# Fitting a minibinder to a D-alanine ligase

A phenylalanine juts from a loop of our target, a Streptomyces protein of the D-alanine–D-alanine ligase family, near a helix lined with leucines and isoleucines. We start with a 93-residue minibinder that lays two helices across this surface. All structures and binding effects here are inferred by computation, not observed.

Target sequence: MEEAIHGREIDIAVLEHPDGRLETGPPLEIAVHDERPFFDYEAKYVDAETSYTIPAQLDDDVAKQLQRMAVDAFEALNCSGLIRVDFFLRDGVRPVVNEVNTFPGFTAASQFPRIWAAAGLSYERLLDTLITTAITRTGSPAAGLAAR

Starting binder: MEWEEEEERERARRVFAFARRVILMIEEGGPDDDDPDYDYYYDEYDLESRREGLDKVMDIFDDIIARYFSPRLARRLRRLIARLLFDFFRRRR

Modelled complex:
Amino acid sequence: MEEAIHGREIDIAVLEHPDGRLETGPPLEIAVHDERPFFDYEAKYVDAETSYTIPAQLDDDVAKQLQRMAVDAFEALNCSGLIRVDFFLRDGVRPVVNEVNTFPGFTAASQFPRIWAAAGLSYERLLDTLITTAITRTGSPAAGLAAR
Amino acid sequence: MEWEEEEERERARRVFAFARRVILMIEEGGPDDDDPDYDYYYDEYDLESRREGLDKVMDIFDDIIARYFSPRLARRLRRLIARLLFDFFRRRR
Repeated sequence: MEEAIHGREIDIAVLEHPDGRLETGPPLEIAVHDERPFFDYEAKYVDAETSYTIPAQLDDDVAKQLQRMAVDAFEALNCSGLIRVDFFLRDGVRPVVNEVNTFPGFTAASQFPRIWAAAGLSYERLLDTLITTAITRTGSPAAGLAAR
Repeated sequence: MEWEEEEERERARRVFAFARRVILMIEEGGPDDDDPDYDYYYDEYDLESRREGLDKVMDIFDDIIARYFSPRLARRLRRLIARLLFDFFRRRR
């Protein structure tokens, strides 16, 4: 019943590229089929209790708004590398930020890597991008150039 | 040439710091985001998935480090990251 009170739950991944460009992944929707938490049990119970839809079925305007809001959060909080922003959609169209997660789960079964896998970016290439960003993000000894 | 070596060392420090972040995300992320009230299955069912993730992390760091760093610094980074993983497993269990 909490989903009905808060609206649909939509999560947006943000990835920072080595050149500083921020990319958002396809929206992920979480639907819980009963009131019990599901990943208290390994994959069997997750499949029975929760479904993820990637991409979430959203009007383009709503999806773009969520993605813009996630990028804005990344910048406003001066994040680096990655975040996941969790939203509720009230009345199907009104986004409310639930949480900004700077340490999302990062196993192959976790939301963040699964979002990128759905977009065609494998776990290995996701890690490659993130590590390369860490290598190049502030590579100049001329510290007077503030890195984004 | 000297400043390039100093820059390479600074890059190595950032890579190490990011390795630590990834390890923490694998070990401590995930279940705390969706429902923190239920913790009775996480240790048994998540441990194998976390170990698989950590094994992949080491493989990918090895490949990337070999591409971006001199062989000497690459070996040093591998040892530091491997030690970080070893210390992490020892303390968490």

That phenylalanine is the target's Phe103. Each step mutates the binder and is compared with the current lead, the best design so far.

## Step 1: Phe18Glu and Met25Phe

In the binder's first helix, Phe18 rests on target Leu82, Leu130, Ile131 and Ala134, while Met25 meets target Leu82, Phe103, Pro104 and Phe106. The mutant ranks far worse and is dropped.

No reliable pose emerges. Burying a charge among hydrophobic residues is probably costly, and a rigid ring may not fit where methionine does.

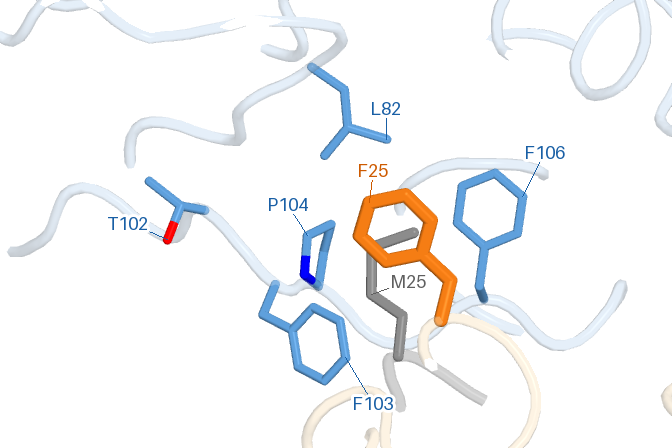
Met25Phe beside target Leu82, Phe103 and Phe106, with the old side chain gray, the new one orange and the target blue. These views use one predicted model apiece and draw its polar contacts as dashes; the text counts only contacts that most of the models share.

## Step 2: Asp35Ile and Tyr68Glu

Asp35, in a binder loop, has no lasting partner, and Tyr68, in the second helix, touches target Ile135. Computed binding goes up, making this the current lead.

Ile35 stays free and Glu68 still touches Ile135, so the contacts leave the gain unexplained.

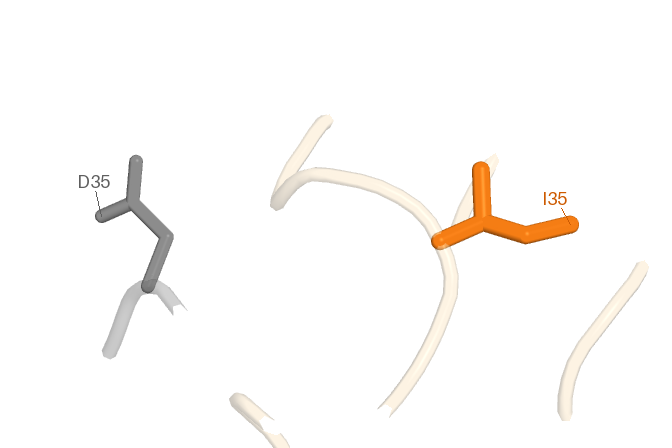
Asp35Ile, with the old binder overlaid on the new pose and no target residue near enough to draw.

## Step 3: Arg11Phe, Arg21Ala and Met25Trp

Arg11 leans on target Ile135. Arg21 touches target Phe103 and hydrogen-bonds to the backbone of Ser80, Leu82 and Thr102, while Met25 adds a backbone bond with target Phe106 to its packing. The predicted effect is strongly negative, and the lead stands.

The binder cannot be placed with confidence. Alanine cannot supply arginine's hydrogen bonds and tryptophan may be too bulky, but their effects are not separated.

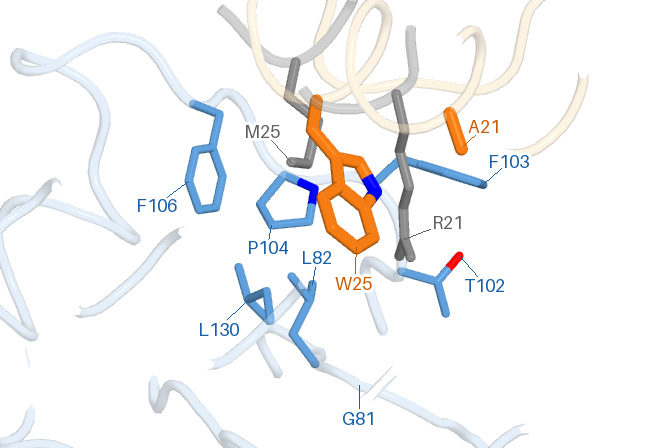
Met25Trp and Arg21Ala near target Leu82, Thr102, Phe103 and Phe106.

## Step 4: Asp34Ser and Tyr45Thr

Asp34, in the binder's loop, hydrogen-bonds to target Tyr52 and Ser110; Tyr45, in its second helix, has no regular contact. The ranking hardly moves, so neither mutation is kept.

Neither new residue holds on to the target, suggesting that the bonds of Asp34 contribute little.

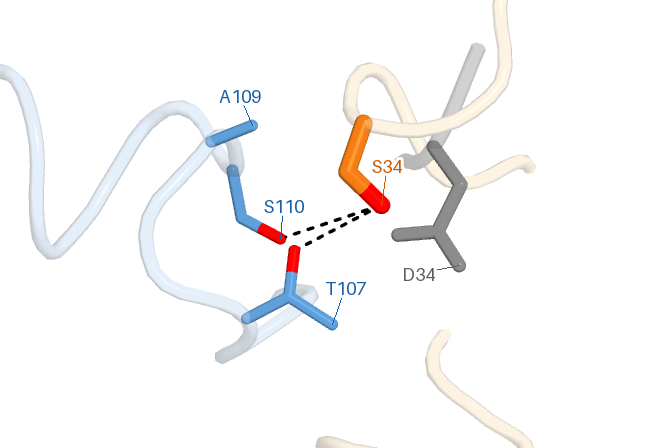
Asp34Ser near target Thr107, Ala109 and Ser110.

## Step 5: Arg14Lys, Phe18Tyr and Arg67Gln

Arg14 hydrogen-bonds to the target backbone at Ala134 and Ile135, and Phe18 sits on target Leu130, Ile131 and Ala134. Arg67 only grazes target Asp128 and Thr132. By the model, this variant is far less likely to bind, and it is discarded.

Its pose is uncertain. Lysine may not reproduce arginine's spread of hydrogen bonds, and tyrosine may push a hydroxyl into a nonpolar patch.

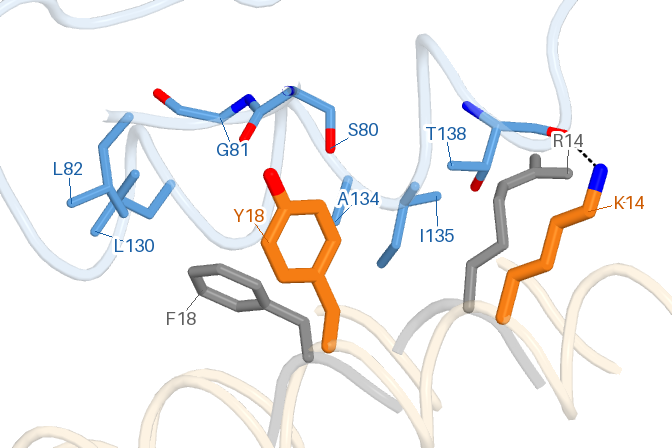
Phe18Tyr and Arg14Lys near target Leu82, Leu130, Ala134 and Ile135.

## Step 6: Arg67Trp and Glu68Ile

At the end of the second helix, Arg67 brushes target Asp128 and Thr132, and Glu68 touches target Ile135. Computed binding falls sharply, leaving the lead unchanged.

Both positions lose hold of the target, although binder Asp34 gains a hydrogen bond to target Thr107. This partly polar edge may be a poor place for a hydrophobic pair.

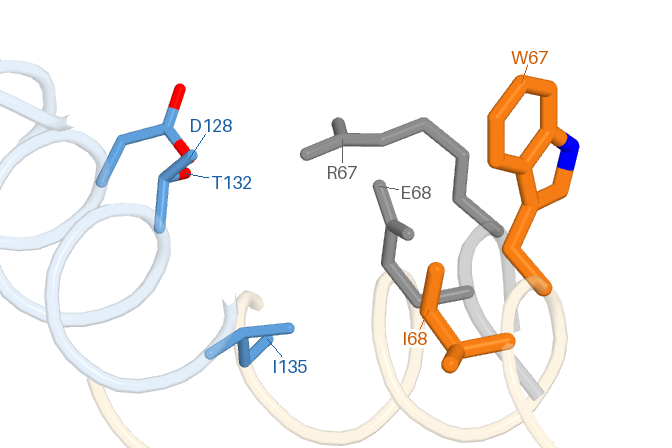
Glu68Ile and Arg67Trp with target Asp128, Thr132 and Ile135.

## Step 7: Met25Ala, Ile60His and Glu68Tyr

Met25 nestles against the target's Phe103 loop, Ile60 lies on target Glu124 and Leu127, and Glu68 meets target Ile135. The combination ranks far below the current lead.

There is no trustworthy pose to inspect. Alanine probably leaves a gap, and histidine brings polarity against Leu127. Tyr68 also undoes part of step 2, so the blame cannot be assigned.

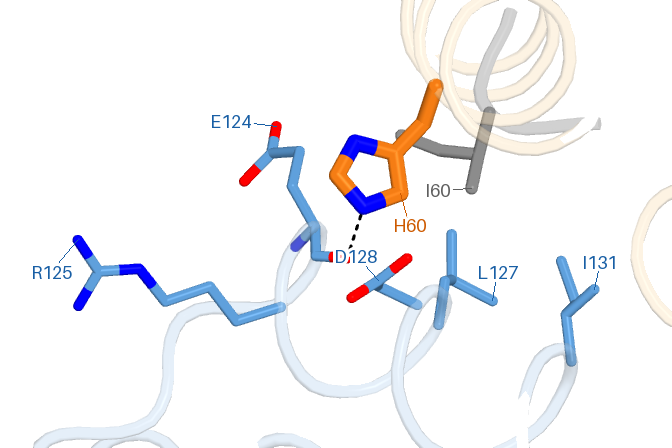
Ile60His near target Glu124, Leu127, Asp128 and Ile131.

## Step 8: Phe18Met and Ile35Phe

Phe18 covers target Leu130, Ile131 and Ala134, whereas Ile35 has no settled contact. The predicted effect is positive, and both mutations carry forward.

Met18 keeps those partners and Phe35 remains free. Binder Ile60 and Ile64 gain target Asp128 and Ile135, respectively, while binder Arg11 and Val22 lose target Ile135 and Leu127. Flexible methionine may fit the patch more comfortably, though it is not tested alone.

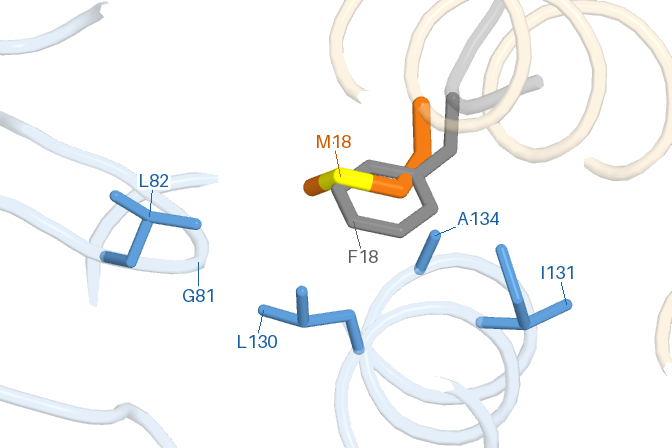
Phe18Met among target Leu82, Leu130, Ile131 and Ala134.

## Step 9: Ile26Thr, Arg50Leu and Val57Phe

These binder residues touch target Phe106, Thr107 and Leu127, respectively. Computed binding goes down, and the lead holds.

The pose shifts: Thr26 only skims Phe106, Leu50 loses Thr107, and Phe57 stays on Leu127. Thinner hydrophobic cover on Phe106, or crowding by the new ring, could be responsible.

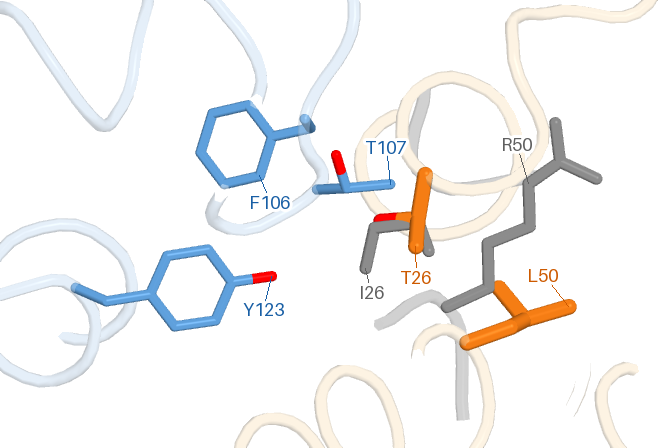
Ile26Thr and Arg50Leu near target Phe106, Thr107 and Tyr123.

## Step 10: Val15Ala, Pro36Gly and Lys56Thr

Val15 touches target Ile135, and Pro36 has no stable partner. Lys56 lies against target Tyr123 and forms a salt bridge with Glu124. This design ranks better and becomes the current lead.

Ala15 retains Ile135 and Gly36 stays free. Thr56 gives up the salt bridge but touches Tyr123, Glu124 and now Leu127. Binder Arg11 and Val22 recover their lost contacts, and binder Arg67 forms a salt bridge with target Asp128. Smaller side chains may let the helices seat better.

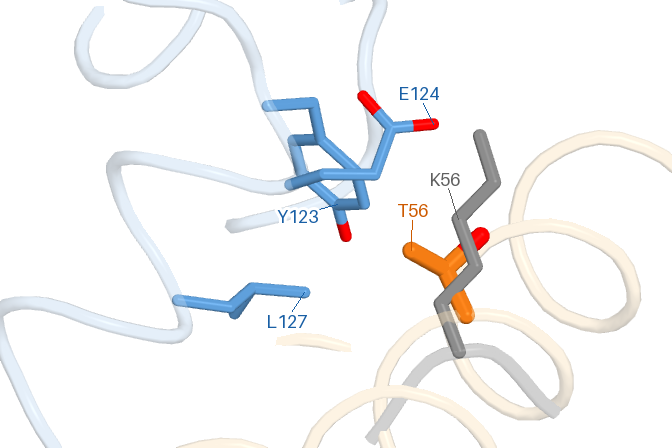
Lys56Thr beside target Tyr123, Glu124 and Leu127.

## Step 11: Phe35Ile and Val57Leu

Phe35 makes no persistent contact, and Val57 rests on target Leu127. Computed binding is essentially level, so the lead stays.

Ile35 is also free. Leu57 keeps Leu127 in a shifted pose, while binder Val22 loses target Phe106 and Leu127. Position 57 seems to tolerate a slightly larger aliphatic side chain.

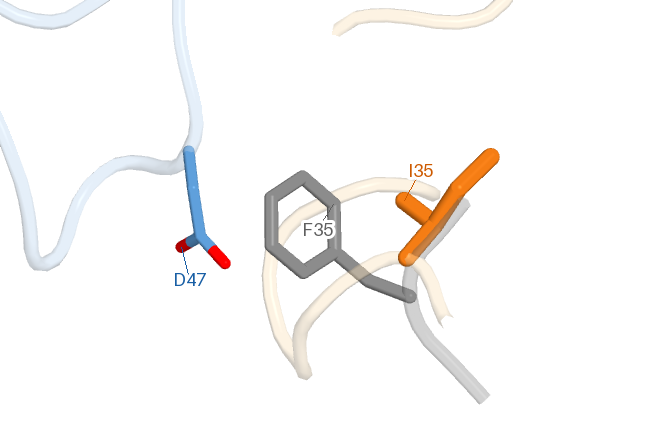
Phe35Ile with target Asp47.

## Step 12: Met18Tyr, Asp33His and Ile60Ala

Met18 contacts target Leu130, Ile131 and Ala134, and Ile60 spans target Glu124, Leu127 and Asp128. Asp33 has no steady partner in the current lead. The model finds the mutant less likely to bind, and it is set aside.

In an altered pose, Tyr18 misses Ile131, Ala60 reaches only Leu127, and His33 is free. Binder Arg14 and Arg21 also lose some bonding to the target backbone. Poorer packing by both helices is a plausible cause.

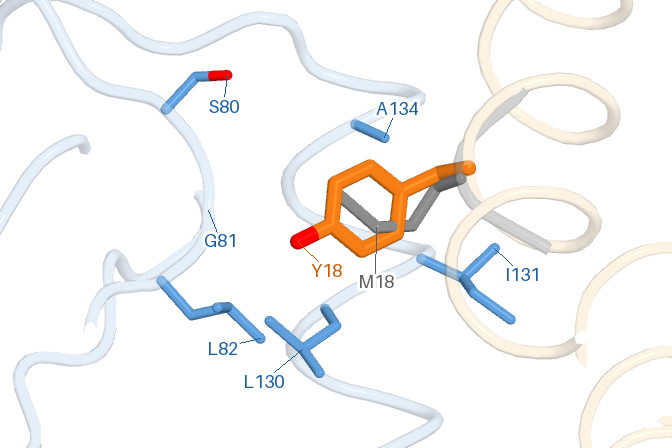
Met18Tyr near target Leu82, Leu130, Ile131 and Ala134.

## Step 13: Gly29Pro and Phe69Tyr

Both sit in binder loops, Gly29 just brushing target Phe103, Pro104 and Gly105, and Phe69 lying on target Ile135. The pair ranks far worse and is not kept.

Pro29 grazes only Gly105, and Tyr69 retains Ile135. The binder moves, taking its Glu68 off Ile135 and bringing its Asp32 near target Glu99. Proline may distort the loop, and those like charges probably repel.

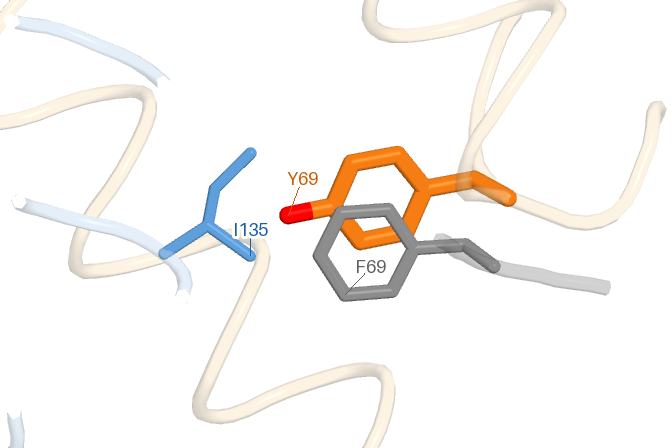
Phe69Tyr beside target Ile135.

## Step 14: Ile26Val and Glu68Arg

Ile26 presses on target Phe106, and Glu68 on target Ile135. The predicted effect is negative, so the lead remains.

Val26 keeps Phe106. Arg68 keeps Ile135 and adds a salt bridge to target Asp128 and a hydrogen bond to Thr132. However, binder Ser49 loses target Thr107, and binder Thr56 loses target Glu124 and Leu127. The new polar bonds may come at the expense of packing further along the helix.

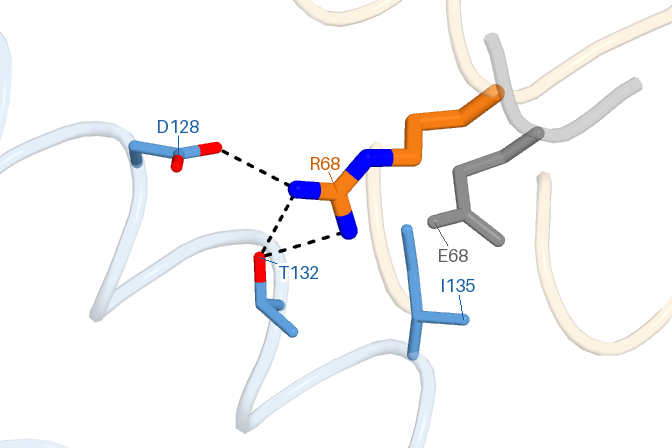
Glu68Arg with target Asp128, Thr132 and Ile135.

## Step 15: Arg11Glu and Gly30Pro

Arg11 touches target Ile135, and Gly30 shares a backbone hydrogen bond with target Phe103. The predicted effect is neutral, and neither mutation is adopted.

Glu11 still touches Ile135, suggesting that charge matters little there. Pro30 lies against Phe103, perhaps offsetting the lost bond.

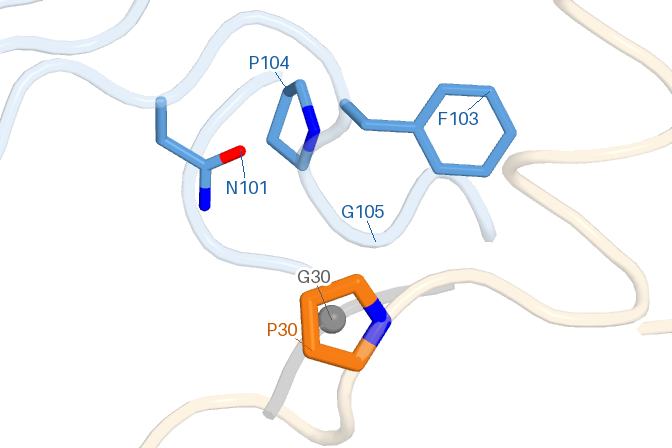
Gly30Pro near target Asn101, Phe103, Pro104 and Gly105.

## Step 16: Arg11Glu, Leu24Asp and Ile64Val

Arg11 meets target Ile135, Leu24 meets target Phe103, and Ile64 lies on target Asp128 and Ile131. The variant ranks about even with the current lead, which is retained.

Each replacement keeps its partners as the pose shifts. Binder Glu28 gains Phe103, while binder Arg14 loses its bond to the backbone of target Arg137. The mutated positions may lie on a forgiving rim.

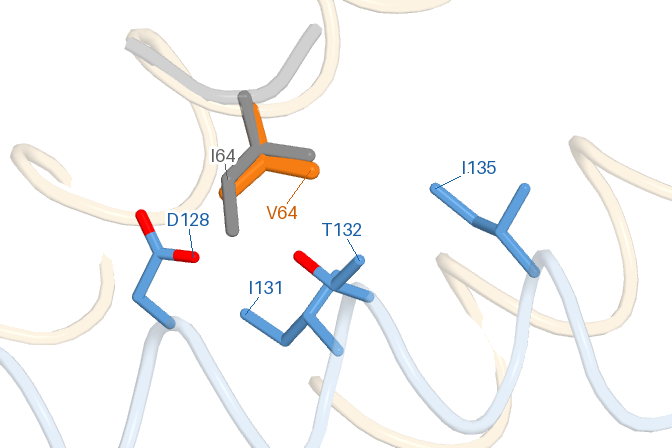
Ile64Val near target Asp128, Ile131, Thr132 and Ile135.

## The final design

The best design comes from step 10 and ranks far better than the start. It carries Val15Ala, Phe18Met, Asp35Phe, Pro36Gly, Lys56Thr and Tyr68Glu, and its interface is predicted with confidence.

Final binder: MEWEEEEERERARRAFAMARRVILMIEEGGPDDDFGDYDYYYDEYDLESRREGLDTVMDIFDDIIAREFSPRLARRLRRLIARLLFDFFRRRR

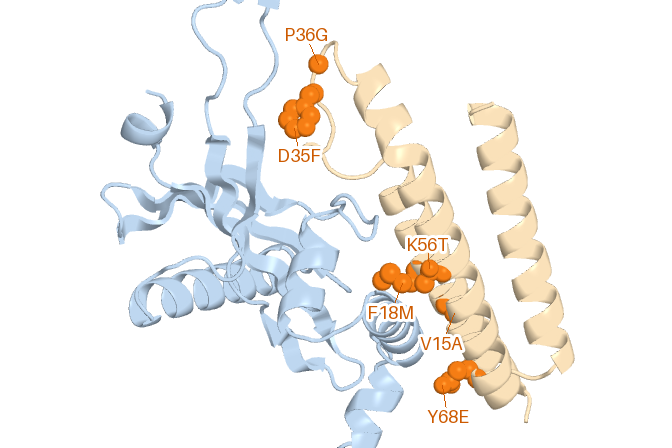
The final complex, with the target pale blue, the binder pale orange and side chains changed from the start as orange spheres.

## What this target wants

The predictions favor a hydrophobic center, although the mutations come in groups and individual roles remain inferences. On the binder's first helix, that means flexible Met18 against target Leu130, Ile131 and Ala134, with Met25 and Ile26 against the loop bearing target Phe103 and Phe106. On the second, it means compact Thr56, aliphatic Val57 and Ile60 around target Leu127, and Phe61 on target Ile131.

Around this center, the favored designs keep Arg14 and Arg21 to hydrogen-bond with the target backbone, and polar Arg67 and Glu68 at the edge. Binder positions 11, 24, 34 and 64 appear more permissive.

The predictions disfavor combinations that put glutamate or tyrosine at binder position 18, replace Met25 with a ring or alanine, shrink Ile26, swap Ile60 for alanine or histidine, place proline at 29, or make 67 and 68 both hydrophobic. An extra salt bridge does not guarantee better computed binding, so check what happens to the packing around it.